# Nanobody variants against nucleoid-associated protein D6795_07090

The target is nucleoid-associated protein D6795_07090 from a Deltaproteobacteria bacterium, possibly a single domain of it. Its site combines a glycine loop, the flanking strands and helices rich in acidic residues.

Target sequence: MKFNLGSIMKMKEEMERMQAQLAEKTVSGNAGGGMVTAVVNGRQQLLSIEIAPEVWEDLRQEGDVAMLQDLVTAAVNDALARAQEMLKEEMSKFAGGFDLSSLTGLFG

Starting nanobody (VHH, 116 residues): QVQLVESGGGLVQPRGSLRLSCAASGFDFSRLIVSWYRQAPGKEREMVSTIFIRRGSTNYSDSVKGRFTISRDNAKNTVYLHMNSLKPEDTAVYYCNAVTRGLNPWGQGTQVTVSS

Modelled complex:
Amino acid sequence: MKFNLGSIMKMKEEMERMQAQLAEKTVSGNAGGGMVTAVVNGRQQLLSIEIAPEVWEDLRQEGDVAMLQDLVTAAVNDALARAQEMLKEEMSKFAGGFDLSSLTGLFG
Amino acid sequence: QVQLVESGGGLVQPRGSLRLSCAASGFDFSRLIVSWYRQAPGKEREMVSTIFIRRGSTNYSDSVKGRFTISRDNAKNTVYLHMNSLKPEDTAVYYCNAVTRGLNPWGQGTQVTVSS
Repeated sequence: MKFNLGSIMKMKEEMERMQAQLAEKTVSGNAGGGMVTAVVNGRQQLLSIEIAPEVWEDLRQEGDVAMLQDLVTAAVNDALARAQEMLKEEMSKFAGGFDLSSLTGLFG
Repeated sequence: QVQLVESGGGLVQPRGSLRLSCAASGFDFSRLIVSWYRQAPGKEREMVSTIFIRRGSTNYSDSVKGRFTISRDNAKNTVYLHMNSLKPEDTAVYYCNAVTRGLNPWGQGTQVTVSS
């Protein structure tokens, strides 16, 4: 395939448009049966963490901060995994079958 | 390292009962937070019940309260889901999930079918 400056600039514009669209989309992940929920956007930025009151009551009685840390970490990792799936779907949708595996490095 | 294995699924008549088991290995069972989820065909996976193993505190979704009971056996490193008064709407693949050290492992699932 031949690349020229016009084709490169069009590809850059499409990538920038996709990145802007991804910033507007969110996904959530959770852990502990939904006791902690994390929300990230399509650019993998963490937007919020919600902790159920039941977790707080157990923490007060057990004094186990490590349990809360484990729950939060798991919820964030779940949300990030779902954001990666959303990115793959959105890139496939806009690329029309274009191999996007070479582009994943641009986001990370 | 961490493994969860569900068992106890099967075919059951409405108003019947089943007991699901989730055997946990490869970690400190007493520190686990264990949840049952279910997924019916064409539907999203949904939470059913959660147990904090250390304290024994439990939580249930509204759809199963009063019918399902989650429990633990620390000697066997196993969590149970006792399902009573089963309805056709309870038909799903049931998954066990745990939280341990920031990991969120899942079991392979066990099928529960409630048919008339």

Every structure and binding outcome described here is computed, not measured. Numbering is sequential along each chain, without an antibody scheme, and residues belong to the binder unless assigned to the target. Each variant is made from, and compared with, the best design so far, called the incumbent.

## CDR3 and CDR2 along the helices

R101K alters a CDR3 arginine whose backbone hydrogen-bonds to target Asp70. In the model, binding appears unaffected, and the starting design remains the incumbent. Lysine keeps the bond, which presumably depends little on the side chain.

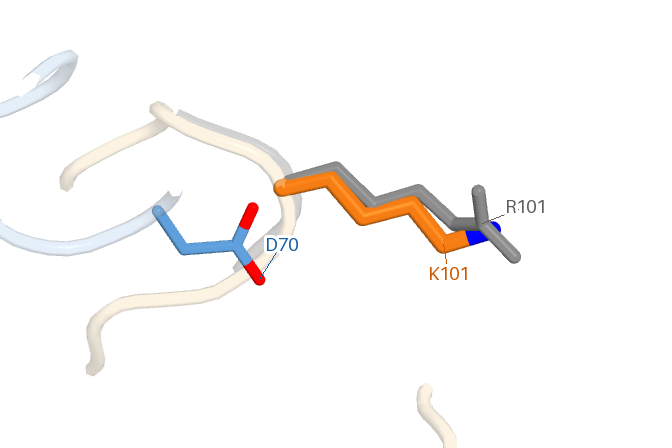
R101K beside target Asp70, with the old side chain gray, the new one orange and the target blue. Throughout, dashed lines are the polar contacts of just the one model drawn; the text counts only contacts that most of the models share.

R55S+V99I changes CDR2 Arg55, which forms a salt bridge with target Asp58 and contacts target Gln61 and Glu62, and CDR3 Val99, which rests against target Ala31, Asp70, Leu71 and Ala74. Predicted binding trails that of the incumbent. No reliable pose emerges, so lost charge pairing and crowding by isoleucine are only possible explanations.

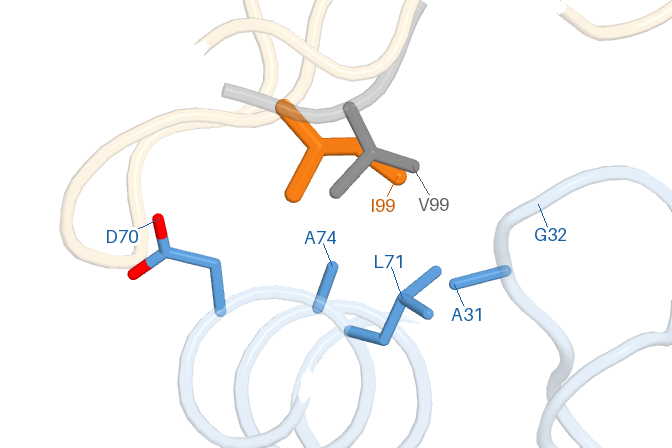
V99I among target Ala31, Asp70, Leu71 and Ala74.

N104W replaces a CDR3 asparagine that hydrogen-bonds to the backbone of target Asn30 and lies against target Ala74. The computed consequence is weakened binding. The complex is too uncertain to assign contacts, though a bulky indole may be a poor substitute for a small amide.

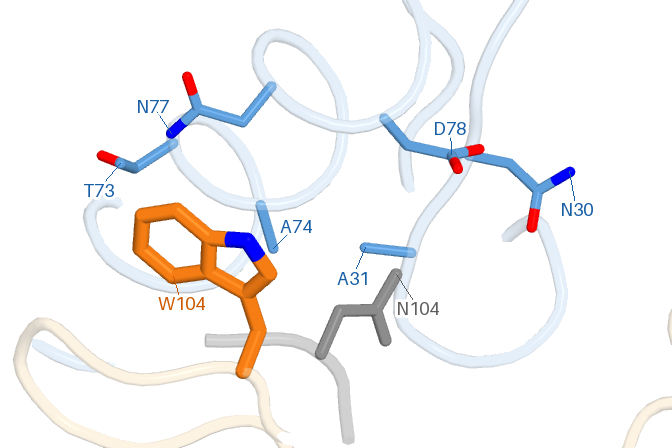
N104W near target Asn30, Ala31 and Ala74.

F52K+N104Q changes the same asparagine along with CDR2 Phe52, which touches target Met35, Asp58 and Met67. The modeled pair appears to enhance binding and is carried forward. Lys52 retains contact with target Met35 and forms a salt bridge with target Asp58. The longer Gln104 hydrogen-bonds to the backbones of both target Asn30 and Ala74, and binder Asn59 gains a bond to target Glu54. Either mutation could account for the improvement.

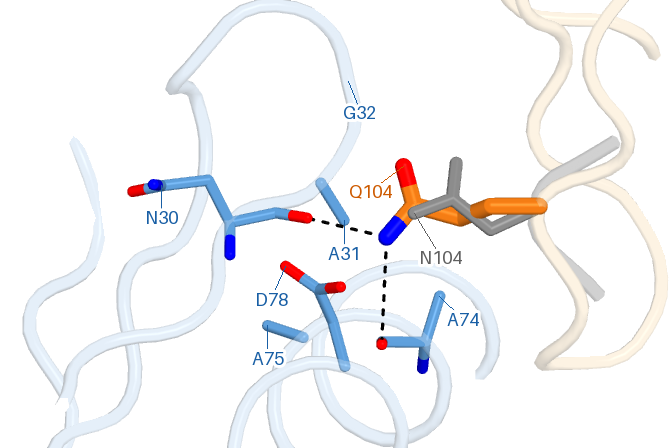
N104Q near target Asn30, Ala31 and Ala74.

## CDR1 and the target's glycine loop

I33N+R54I replaces CDR1 Ile33, seated against target Met35, Met67 and Leu71, and CDR2 Arg54, which here only grazes target Asp64. Predicted binding falls far behind that of the incumbent. Asn33 touches target Gly32 and Leu71 but neither methionine, and Ile54 has no stable partner. A polar group on a hydrophobic patch and lost charge near acidic residues may both contribute.

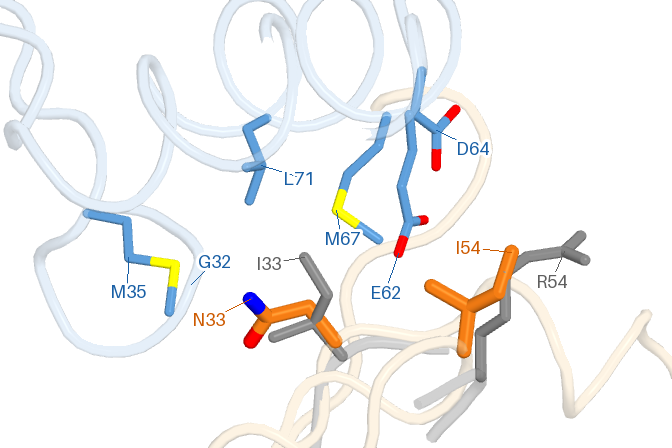
I33N+R54I with target Gly32, Met35, Asp64, Met67 and Leu71.

S35V removes a CDR1 hydroxyl that hydrogen-bonds to the backbone of target Gly33. The predicted consequence is strengthened binding, and this variant becomes the incumbent. Valine lies against target Gly32 and Gly33. Glycines leave their backbone exposed, so a compact nonpolar cover may be worth more than the hydrogen bond.

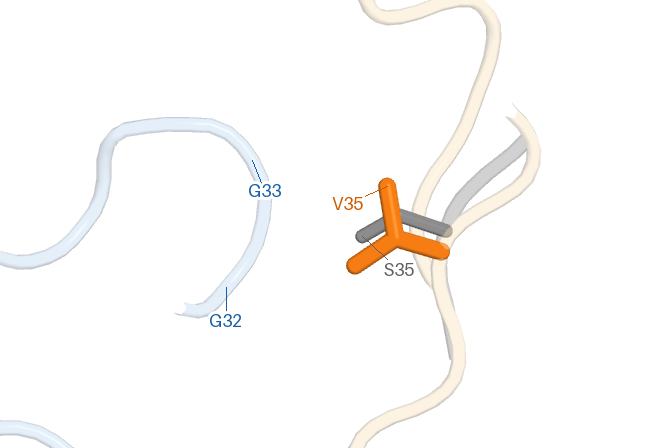
S35V beside target Gly32 and Gly33.

V35N+G102L changes that valine and CDR3 Gly102, whose backbone hydrogen-bonds to target Asn77. As modeled, the pair greatly impairs binding. Both new residues make only glancing contacts, and framework Tyr37 and Met47 lose their packing against target Gly33. The fit around the glycine loop seems disturbed, though neither mutation can be singled out.

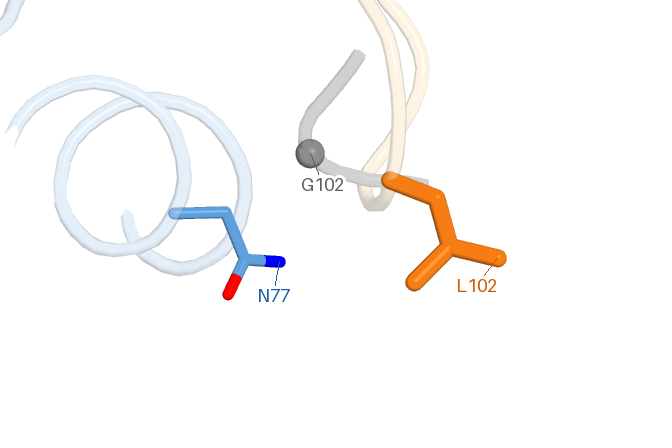
G102L near target Asn77, with the old binder superimposed on the new pose.

V35S+V99A replaces both Val35, on the glycine loop, and Val99, against target Ala31, Asp70 and Leu71. Computed binding trails the incumbent's by a wide margin. Ser35 recovers its hydrogen bond, but Ala99 merely brushes target Gly32 and Leu71. Reverting position 35 gives up an earlier gain, and the shorter alanine probably adds a packing defect.

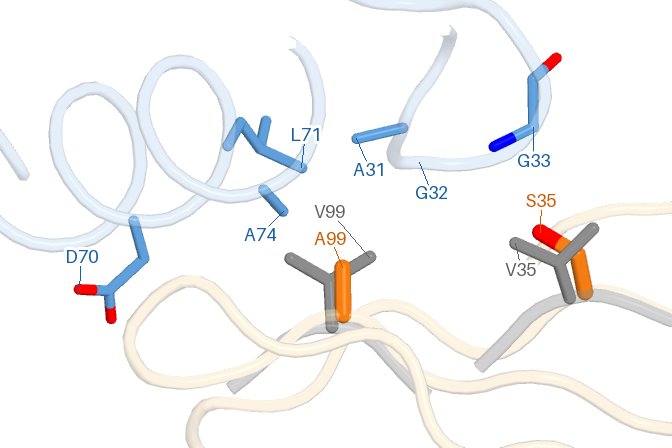
V35S+V99A with target Ala31, Gly32, Gly33, Asp70 and Leu71.

V35S+K52F combines the same reversion with replacement of Lys52, which now forms salt bridges with target Glu54 and Asp58. The expected consequence is weakened binding. Ser35 again bonds to target Gly33, while Phe52 keeps the lysine's contacts with target Met35, Asp58 and Met67 but cannot pair charges. Binder Arg55 picks up target Asp58, perhaps compensating. Since serine alone could explain the decline, the value of lysine remains unresolved.

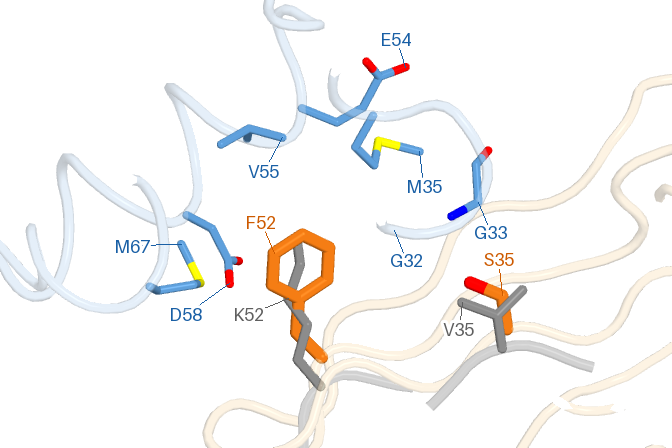
V35S+K52F with target Gly33, Met35, Glu54, Asp58 and Met67.

## Contacts around target Asp70 and Asn77

G102N alters only the glycine whose backbone bonds to target Asn77. In the model, it severely impairs binding. Asn102 makes no lasting contact, and neighboring Arg101 loses its backbone bond to target Asp70. CDR3 probably depends here on a conformation or close approach that suits glycine.

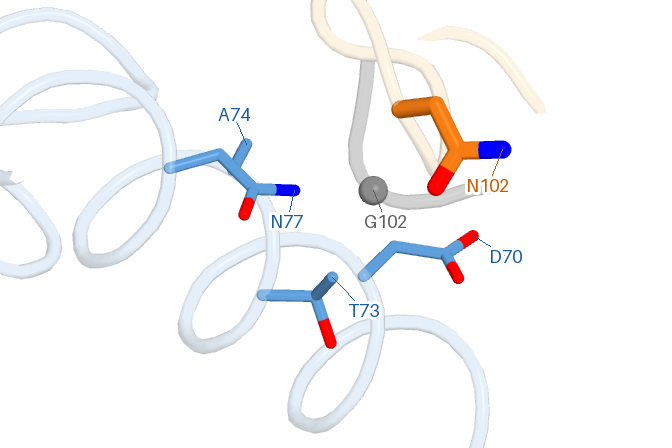
G102N near target Asp70, Thr73, Ala74 and Asn77.

R31K+V99T changes CDR1 Arg31, in marginal contact with target Ala66, and Val99, against target Ala31, Asp70 and Leu71. Predicted binding falls short of the incumbent's. Lys31 skims target Met67, and Thr99 retains only target Leu71. Threonine resembles valine in shape, so its polarity is a plausible cause, although the effect is not isolated.

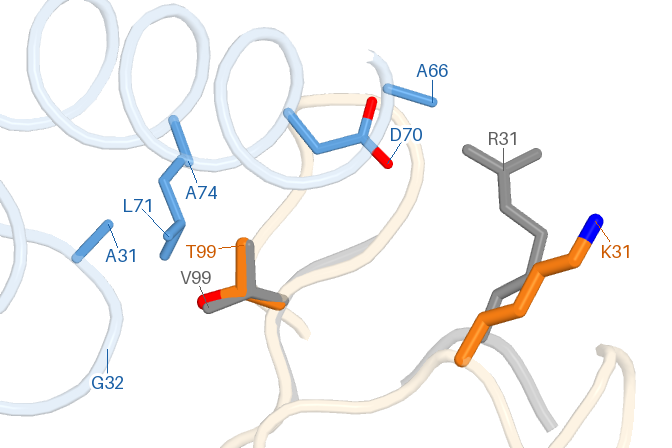
R31K+V99T with target Ala31, Ala66, Asp70 and Leu71.

N59Y+G102F replaces CDR2 Asn59, hydrogen-bonded to target Glu54, and Gly102, bonded to target Asn77. The computed consequence is much weaker binding. Tyr59 lies against target Met35, Glu54 and Asp58 and hydrogen-bonds to the last, but Phe102 scarcely reaches target Asn77. Binder Arg101 trades its backbone bond to target Asp70 for a salt bridge. Given G102N, loss of glycine may be sufficient explanation.

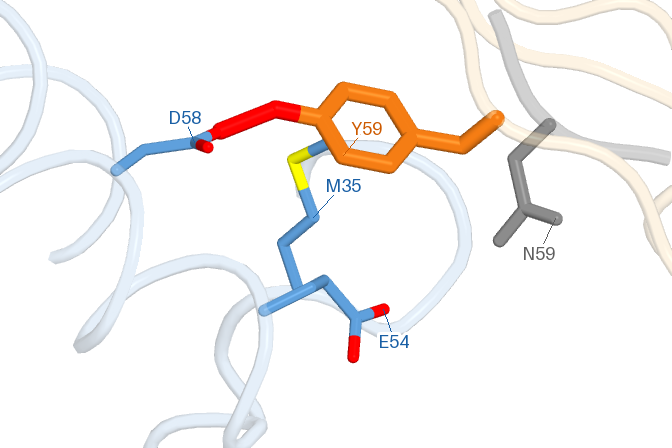
N59Y beside target Met35, Glu54 and Asp58.

V35R+G102R puts arginines in place of the valine covering target Gly32 and Gly33 and the glycine bonded to target Asn77. The modeled pair appears to impair binding sharply. Arg35 hydrogen-bonds to the backbone of target Gly32, but binder Tyr37 and Met47 lose target Gly33, and Arg102 makes little contact. Both positions probably lack room for a long side chain.

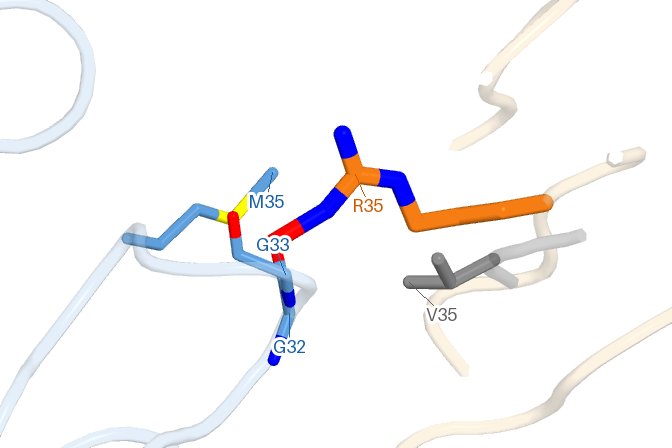
V35R beside target Gly32, Gly33 and Met35.

## Target Asp64 and the methionine patch

R54K changes an arginine that, in the current incumbent, forms a salt bridge with target Asp64. Predicted binding resembles that of the incumbent, and the mutation is not retained. Lysine makes the same bridge, suggesting that either positive side chain serves.

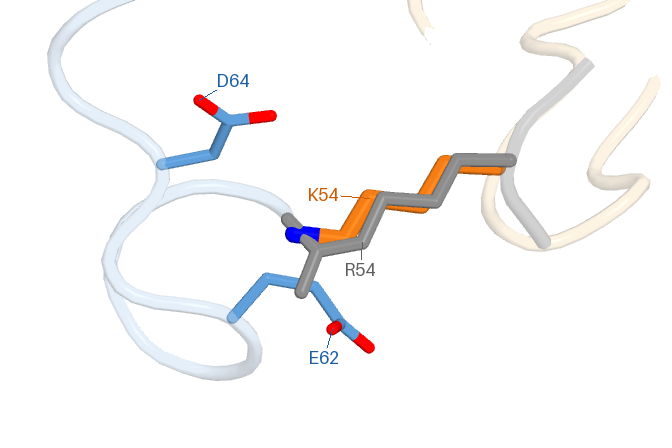
R54K near target Glu62 and Asp64.

I33A+Q104E alters Ile33, against target Met35, Met67 and Leu71, and Gln104, bonded to the backbones of target Asn30 and Ala74. The predicted consequence is greatly weakened binding. Ala33 loses target Leu71, and Glu104 bonds instead to the backbone of target Gly32. Charged glutamate cannot donate hydrogen bonds to backbone carbonyls, which may compound the reduced packing.

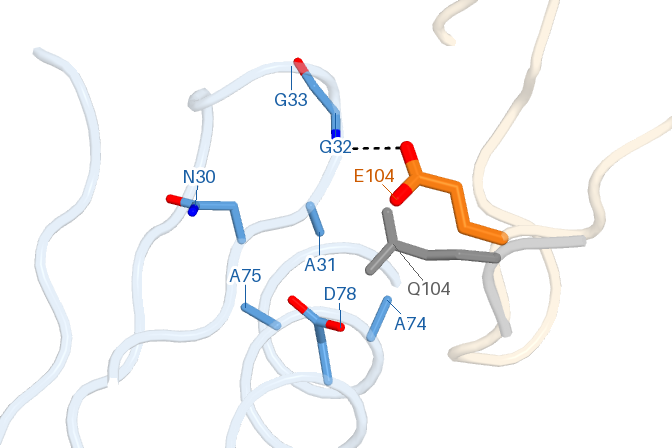
Q104E near target Asn30, Gly32 and Ala74.

I33V+T100Y shortens the same isoleucine and replaces CDR3 Thr100, which only grazes target Asp70. In the model, the pair enhances binding, and both mutations are kept. Val33 holds target Met35 and Met67, while Tyr100 remains at the fringe of target Asp70. Elsewhere, binder Arg55 gains a salt bridge and Ser57 a hydrogen bond, both to target Asp58. CDR2 may settle more favorably, but contacts at the mutated positions do not explain the gain.

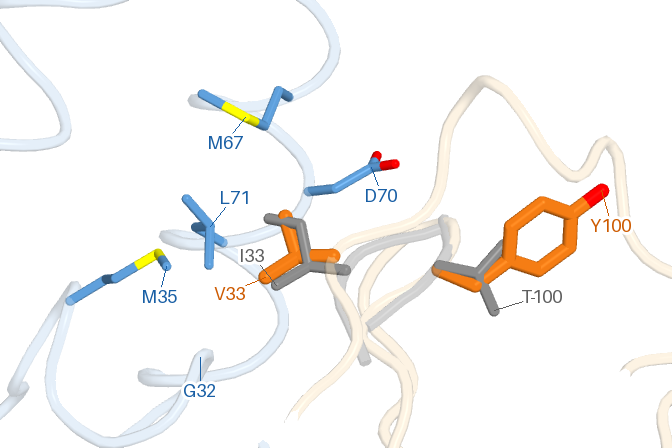
I33V+T100Y with target Met35, Met67, Asp70 and Leu71.

## The whole interface

The best design overall carries I33V+S35V+F52K+T100Y+N104Q. Its predicted binding is far better than that of the starting nanobody, with moderate confidence in the modeled interface.

Final sequence: QVQLVESGGGLVQPRGSLRLSCAASGFDFSRLVVVWYRQAPGKEREMVSTIKIRRGSTNYSDSVKGRFTISRDNAKNTVYLHMNSLKPEDTAVYYCNAVYRGLQPWGQGTQVTVSS

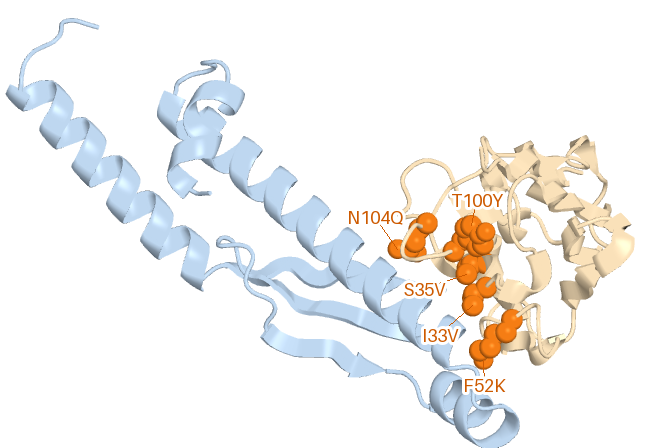
The final complex, with the target pale blue, the binder pale orange and side chains that differ from the start as orange spheres.

Against this target, the predictions favor compact nonpolar side chains at three binder positions: Val33 on the target's methionines, Val35 over its glycine loop and Val99 against its Ala31 and Leu71. They favor a positive CDR2, with Lys52, Arg55 and either arginine or lysine at position 54 facing target Glu54, Asp58, Glu62 and Asp64, supported by hydrogen bonds from binder Ser57 and Asn59. In CDR3, they favor backbone bonds from position 101 and Gly102, together with an amide at 104 that reaches the target backbone.

The clearest changes to avoid are any side chain tried at 102 and tryptophan at 104. On evidence from paired mutations only, the predictions also disfavor asparagine or alanine at 33, asparagine or arginine at 35, loss of charge at 54 or 55, departures from valine at 99 and glutamate at 104.